# A minibinder for a Microbacterium DUF2017 domain-containing protein

The target was a DUF2017 domain-containing protein from Microbacterium.

Target sequence: MNDRIVLVPLARLEGRHLAGLVDEFVALLTDTASDANDPGLDRLTPEAYPDDAEASAEFSRATADDLLDRRAADARTVRAALQRFVDGEGEGEDLDPLDVVIDERELDAWLRTLTALRLVIATRLSVADGVDPHDHEDPRFGVYDWLGYRLDGLIEAADARDL

Starting binder sequence: SLEETAEILEKIVKKLEKEFEELISTSSSKSWAAMASFLIGLLREKYRKFEEARKSGSEEAEKEKKELEKIIKTMIKFFEKYERAQQ

Modelled complex:
């Protein structure tokens, strides 16, 4: 009776590409989680214990590992819903639509994962812009904008869920 | 030759970029504009990979050429669908 779903039509090419992006994201999260000395993790909690550097480092590492684990779980939920695009590679045309079926209980995982993907891309665009921060021909701008469109649709679905 | 093919593909890529950028800027449909943005991103990525392979003399240049040609064909088909929808 309360089993609500959201259907998101994607071109087969879109679904396959998104699955690949999520796979790369999961790899990023899990490789970083296995590397306790990742320099990027030091920015999360630089001094939780100002008088004890060892305690501050331990707190930062534990918090980062928990956060990365939760993000990986979200990303794996999203990836599972995209498996039909990978299984069906070579079937049909790249522009043919195929629905993603999203359980309403999974919407938050989608919102967090797409938001995180956009953040990673935006961060990399800032670094890649080195001498010319406004290189609009970077291939990642189009993917960033496309993810924003897809995220907006999911936000609307999540808002409707709350009514 | 590969050099002659590269010159032809460059002209096609630039023409498609211009057409799709115009589509994005003028379309009243967010869904058409979002898909066009996605396809331009793929086009630029595939073109860069082809040019890198060609300039380095990599054996991958032929594979990258075929990948670039595939996205070009997809974009042409997409644009035809867009134009038909505007009628």
């Amino acid at each position: 009776m309360n089993d609500r779903i959201v259907l998101v039509p994607l071109a087969r090419l879109e679904g396959r590409h998104l699955a690949g992006l999520v796979d790369e994201f999961v790899a990023l999260l899990t490789d970083t989680a296995s590397d306790a000395n990742d320099p990027g993790l030091d920015r999360l909690t630089p001094e939780a214990y100002p008088d004890d550097a060892e305690a501050s480092a331990e707190f930062s590492r534990a918090t980062a590992d928990d956060l990365l684990d939760r993000r990986a779980a979200d990303a794996r939920t999203v990836r599972a819903a995209l498996q039909r695009f990978v299984d069906g590679e070579g079937e049909g045309e790249d522009l043919d639509p195929l629905d993603v079926v999203i359980d309403e209980r999974e919407l938050d995982a989608w919102l967090r994962t797409l938001t995180a993907l956009r953040l990673v891309i935006a961060t990399r665009l800032s670094v890649a812009d080195g001498v010319d921060p406004h290189d609009h021909e970077d291939p990642r701008f189009g993917v960033y904008d496309w993810l924003g469109y897809r995220l907006d649709g999911l936000i609307e679905a999540a808002d409707a869920r709350d009514l | 030759s590969l050099e002659e093919t590269a010159e032809i593909l460059e002209k096609i890529v630039k023409k498609l970029e211009k057409e799709f950028e115009e589509l994005i800027s003028t379309s009243s449909s967010k869904s058409w504009a979002a898909m066009a943005s996605f396809l331009i991103g793929l086009l630029r990525e595939k073109y860069r990979k082809f040019e890198e392979a060609r300039k380095s003399g990599s054996e991958e240049a032929e594979k990258e050429k075929k990948e670039l040609e595939k996205i070009i064909k997809t974009m042409i088909k997409f644009f035809e669908k867009y134009e038909r929808a505007q009628q």

All structures and effects on binding described here came from computational predictions of the interface, not from measurements.

## Helix 3 and the target's Leu13 and Leu95

With lysine in place of Thr74 and phenylalanine in place of Lys81, both on binder helix 3, predicted binding strength fell sharply. Thr74 had rested against target Leu95, which Lys81 only grazed. The mutant could not be placed reliably on the target, so neither mutation could be singled out, and the starting design remained the parent sequence.

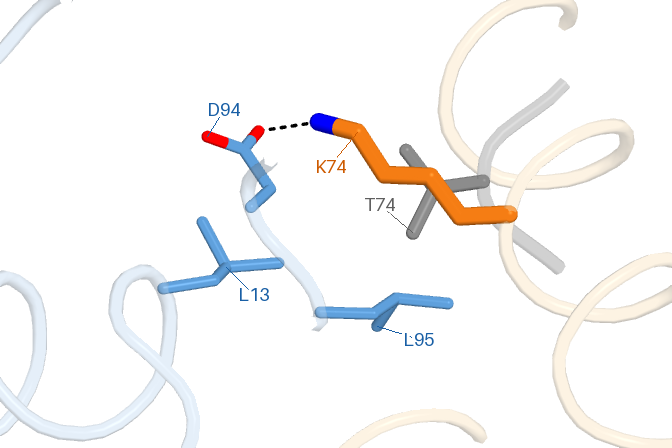
Lysine in place of Thr74 near target Leu13, Asp94 and Leu95, with the old side chain gray, the new one orange and target residues blue. In every panel, a dashed line is a polar contact in that particular model; a bond that most other predictions lack is treated as absent in the text.

A mutant with tryptophan in place of Ile71 was expected to come out level with the parent sequence. The large ring packed against target Leu13, which isoleucine had scarcely reached, but binder Leu42 lost its own contact there. Gains and losses around the interface may have cancelled, and the mutation was not kept.

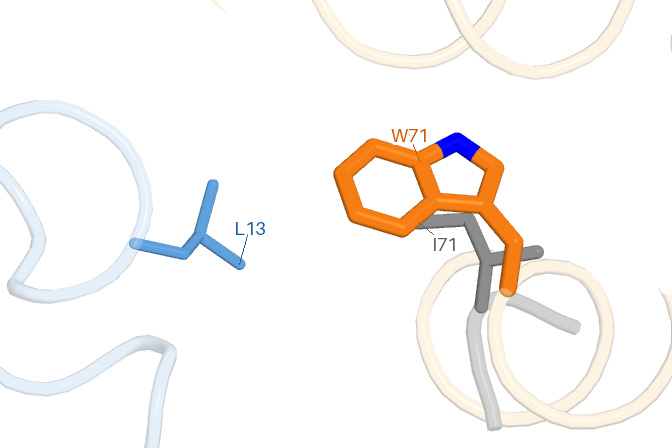
Tryptophan in place of Ile71, beside target Leu13.

## Along helix 2 and its neighboring helix

Relative to the parent sequence, tyrosine in place of Lys46 was predicted to bind better. Neither side chain at this helix 2 position touched the target consistently, so contacts did not explain the gain. The aromatic ring may have helped the binder's own packing. This mutant became the parent sequence.

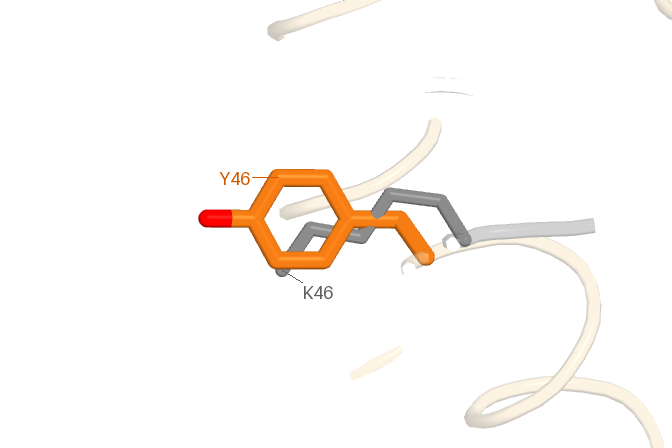
Tyrosine in place of Lys46, with no target residue near enough to be drawn.

Glutamine in place of Ser31, together with valine in place of Leu42, had a roughly neutral influence on modelled binding. Glutamine lay against target Tyr149 as serine had. The shorter valine kept target His17 but no longer reached target Leu13, while binder Phe78 settled against target Leu95. The pair was not carried forward.

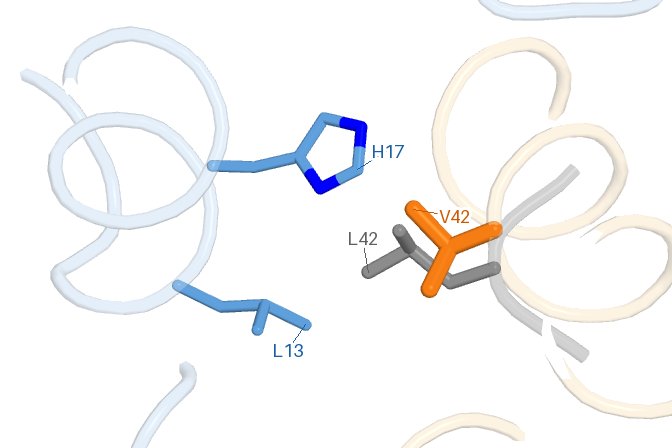
Valine in place of Leu42, with target Leu13 and His17.

When it came to valine in place of Ile71 and methionine in place of Phe78, predicted binding got much worse. Position 71 lost its faint contact with target Leu13, and binder Ser31 left target Tyr149, although methionine met target Leu95 more fully than phenylalanine had. Shrinking two hydrophobic side chains may have loosened the binder's core, and the pair was dropped.

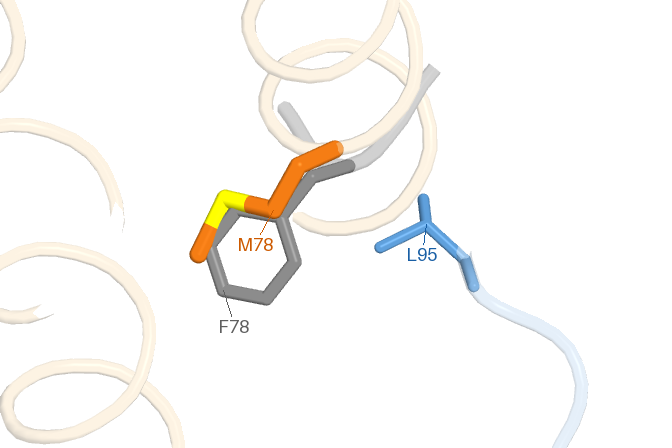
Methionine in place of Phe78, beside target Leu95.

Phenylalanine in place of Ala34, with glutamine in place of Arg48, left the computed interaction about as strong as before. The ring retained alanine's contact with target Tyr149 and added target Asp145, while glutamine brushed target Pro139. However, binder Lys30 and Ser31 both came away from Tyr149, suggesting that the added bulk traded one contact for another. The parent sequence stood.

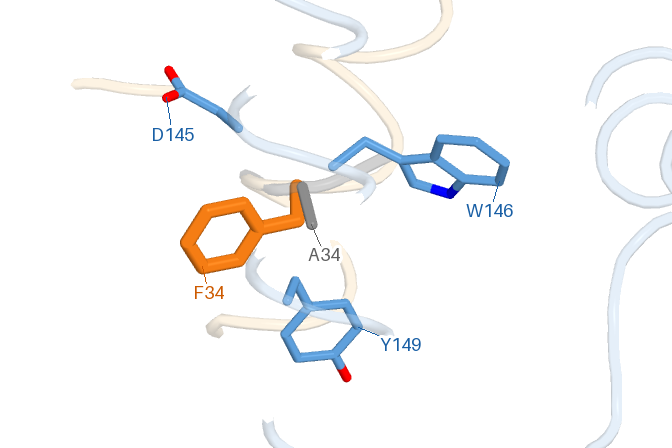
Phenylalanine in place of Ala34, near target Asp145, Trp146 and Tyr149.

For the mutant with threonine in place of Ser37, predicted binding strength dropped steeply. Both residues sat against target Gly142, so the loss was not evident from the contacts. Glycine lets a neighboring helix approach closely, and threonine's extra methyl group may have been too much for that space. Serine stayed.

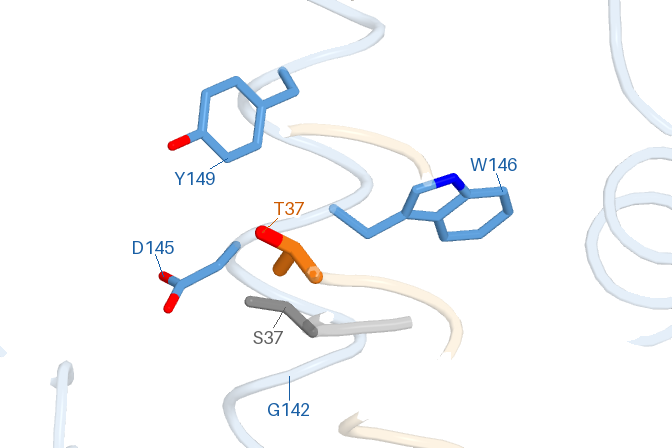
Threonine in place of Ser37, with target Gly142, Asp145, Trp146 and Tyr149.

Methionine in place of Leu42 was expected to fall behind the parent sequence. It held target His17 but lost target Leu13. The valine-containing mutant had lost that same contact without an overall penalty, so methionine's flexible, unbranched shape may have mattered more. Leucine was retained.

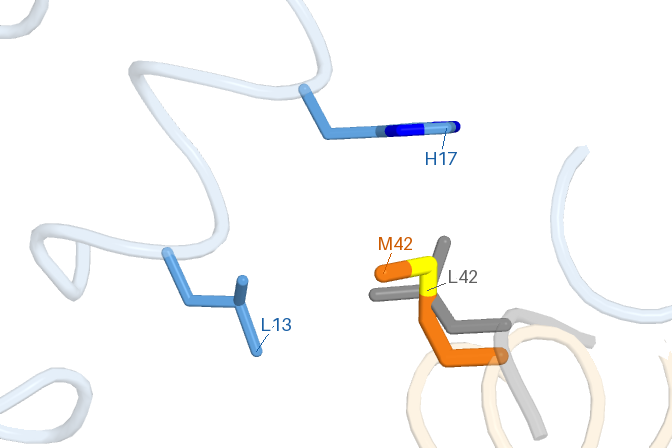
Methionine in place of Leu42, near target Leu13 and His17.

Compared with the parent sequence, a mutant with tyrosine in place of Ala34 and aspartate in place of Lys77 probably bound worse, according to the prediction. Tyrosine contacted target Asp145 and Tyr149, but binder Lys30 and Ser31 lost Tyr149, and binder Ser37 lost target Gly142. Aspartate, only skimming target Leu95, could not replace lysine's salt bridge to the negatively charged target Glu93. Either mutation could have been costly, and neither was kept.

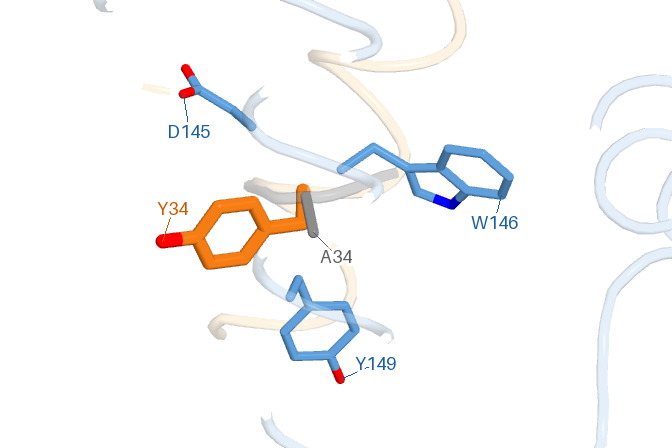
Tyrosine in place of Ala34, with target Asp145, Trp146 and Tyr149.

## Helix 1 and the margins of the interface

Glutamine in place of Glu21 on helix 1, combined with leucine in place of Ile40 on helix 2, favored predicted binding. Glu21 had lightly touched target His136, whereas neither new residue made a lasting target contact. The benefit was presumably indirect, perhaps from removing a negative charge near an acidic target or from leucine's greater preference for helices. Both mutations joined Tyr46 in the parent sequence.

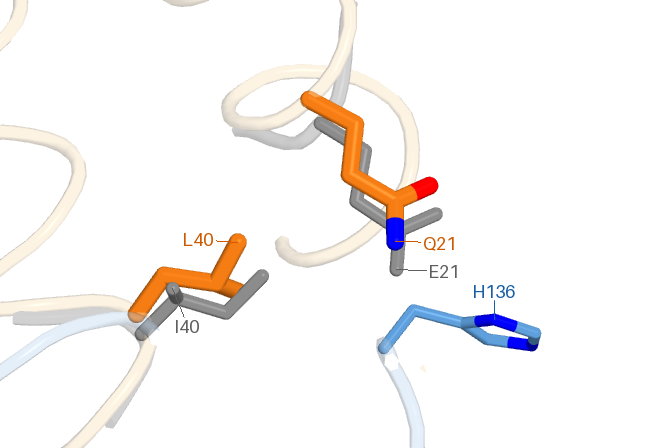
Glutamine in place of Glu21 and leucine in place of Ile40, with target His136.

With alanine in place of Thr74, modelled binding got worse. Alanine still touched target Leu95, though a lone methyl group probably covered it less well. Binder Arg44 and Arg48 gained contacts with target Glu137 and Pro139, respectively, and binder Lys70 moved away from the like charge of target Arg16, yet these shifts did not compensate. Threonine stayed.

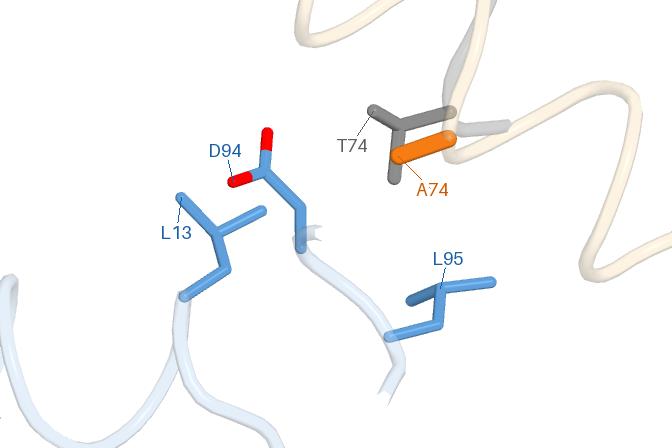
Alanine in place of Thr74, near target Leu13, Asp94 and Leu95.

Valine in place of Ile24 and glycine in place of Ser31 together made the predicted interaction weaker. Position 24 had no regular target contact either way, while glycine kept just a trace of serine's contact with target Tyr149. Glycine's flexibility or poorer packing within the binder could have contributed. The parent sequence was unchanged.

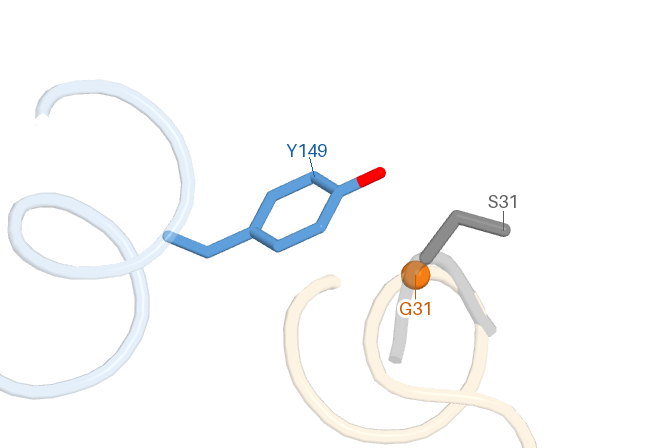
Glycine in place of Ser31, beside target Tyr149.

## Helix 2 from position 38 to position 45

For isoleucine in place of Leu39, computed binding strength declined. A glancing contact with target Leu13 gave way to one with target Leu95, and binder Ser37 lost target Gly142. Branching next to the backbone may have shifted helix 2, so leucine was kept.

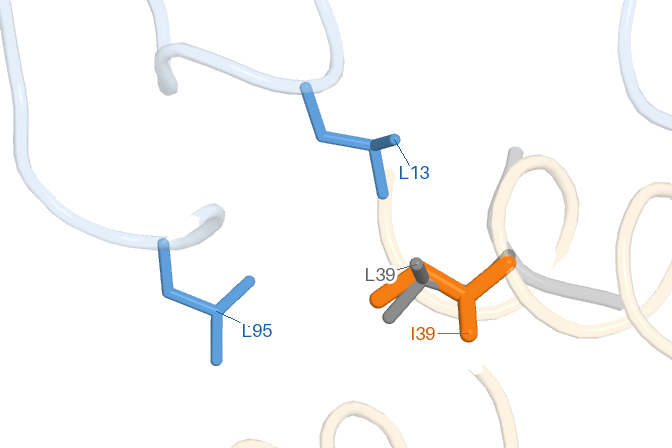
Isoleucine in place of Leu39, with target Leu13 and Leu95.

Tyrosine in place of Phe38 was expected to trail the parent sequence by a wide margin. Like phenylalanine, it nestled among target Leu13, Glu14, His17 and Trp146, and it added a hydrogen bond to His17. However, binder Ser37 lost target Gly142 and binder Leu42 lost His17. Accommodating the hydroxyl probably cost more than the hydrogen bond repaid, and phenylalanine stayed.

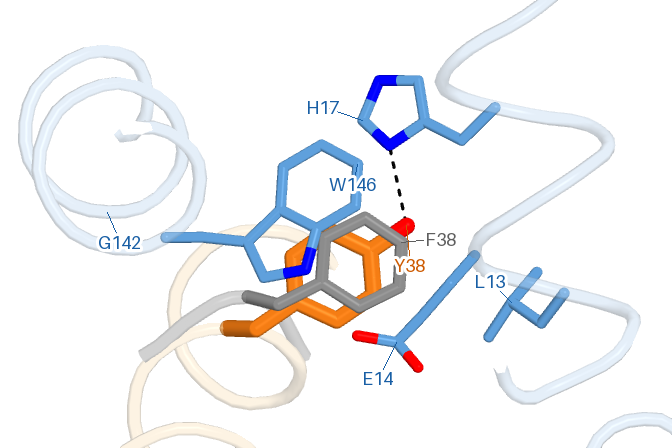
Tyrosine in place of Phe38, among target Leu13, Glu14, His17, Gly142 and Trp146.

Relative to the parent sequence, lysine in place of Glu45 was predicted to bind far worse. By this stage Glu45 had no consistent target contact. Lysine reached target Pro139, as did binder Arg48, and binder Arg44 met target Glu137. These added contacts did not explain the loss, but the charge reversal may have caused repulsion among the binder's nearby positive residues. It was not kept.

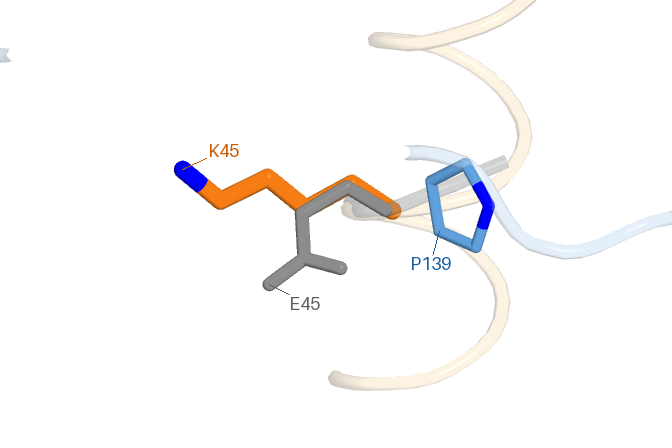
Lysine in place of Glu45, beside target Pro139.

Tyrosine in place of Phe38, paired with proline in place of Leu42, strongly disfavored predicted binding. The original residues had shared target Leu13 and His17, but the mutant yielded no trustworthy bound arrangement. Tyrosine had already been costly alone, and proline, lacking a backbone amide hydrogen, may also have disrupted helix 2. The pair was discarded.

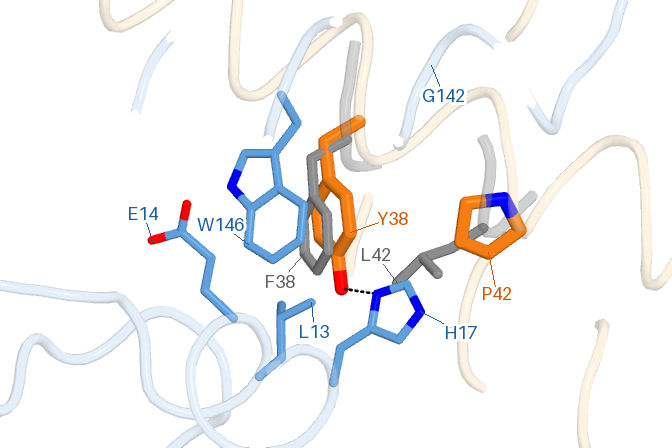
Tyrosine in place of Phe38 and proline in place of Leu42, with target Leu13, Glu14, His17, Gly142 and Trp146.

## The interface as a whole

The best design carried Gln21, Leu40 and Tyr46. Its interface was modelled with confidence, and it was predicted to bind better than the starting design.

Final binder sequence: SLEETAEILEKIVKKLEKEFQELISTSSSKSWAAMASFLLGLLREYYRKFEEARKSGSEEAEKEKKELEKIIKTMIKFFEKYERAQQ

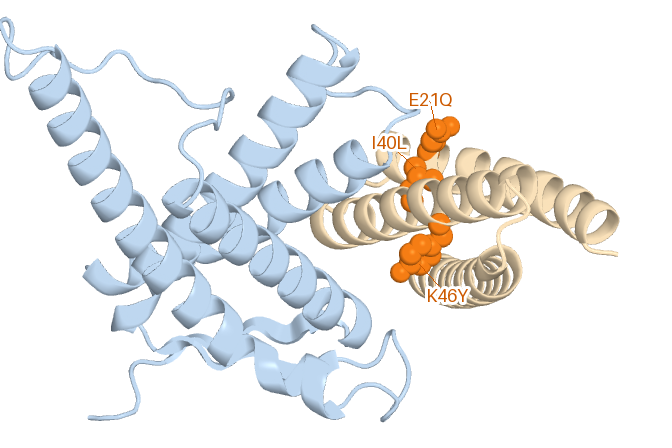
The final complex, with the target pale blue, the binder pale orange and side chains that differ from the start as orange spheres.

The predictions favored an interface centered on binder helix 2: a nonpolar Phe38 among target Leu13, Glu14, His17 and Trp146, a branched Leu42 beside it, and a small Ser37 against target Gly142. Binder Met35 met target Glu14, while binder Lys30, Ser31 and Ala34 covered target Tyr149, where extra bulk showed no advantage. On helix 3, the favored design set Thr74 against target Leu95 and a positive Lys77 opposite target Glu93.

The predictions argued against a ring hydroxyl at binder position 38, branching next to the backbone at 37 or 39, methionine at 42, lysine at 45 and alanine at 74. Extra contacts alone were a poor guide, since the favored mutations all lay outside steady contact with the target and left the central packing intact.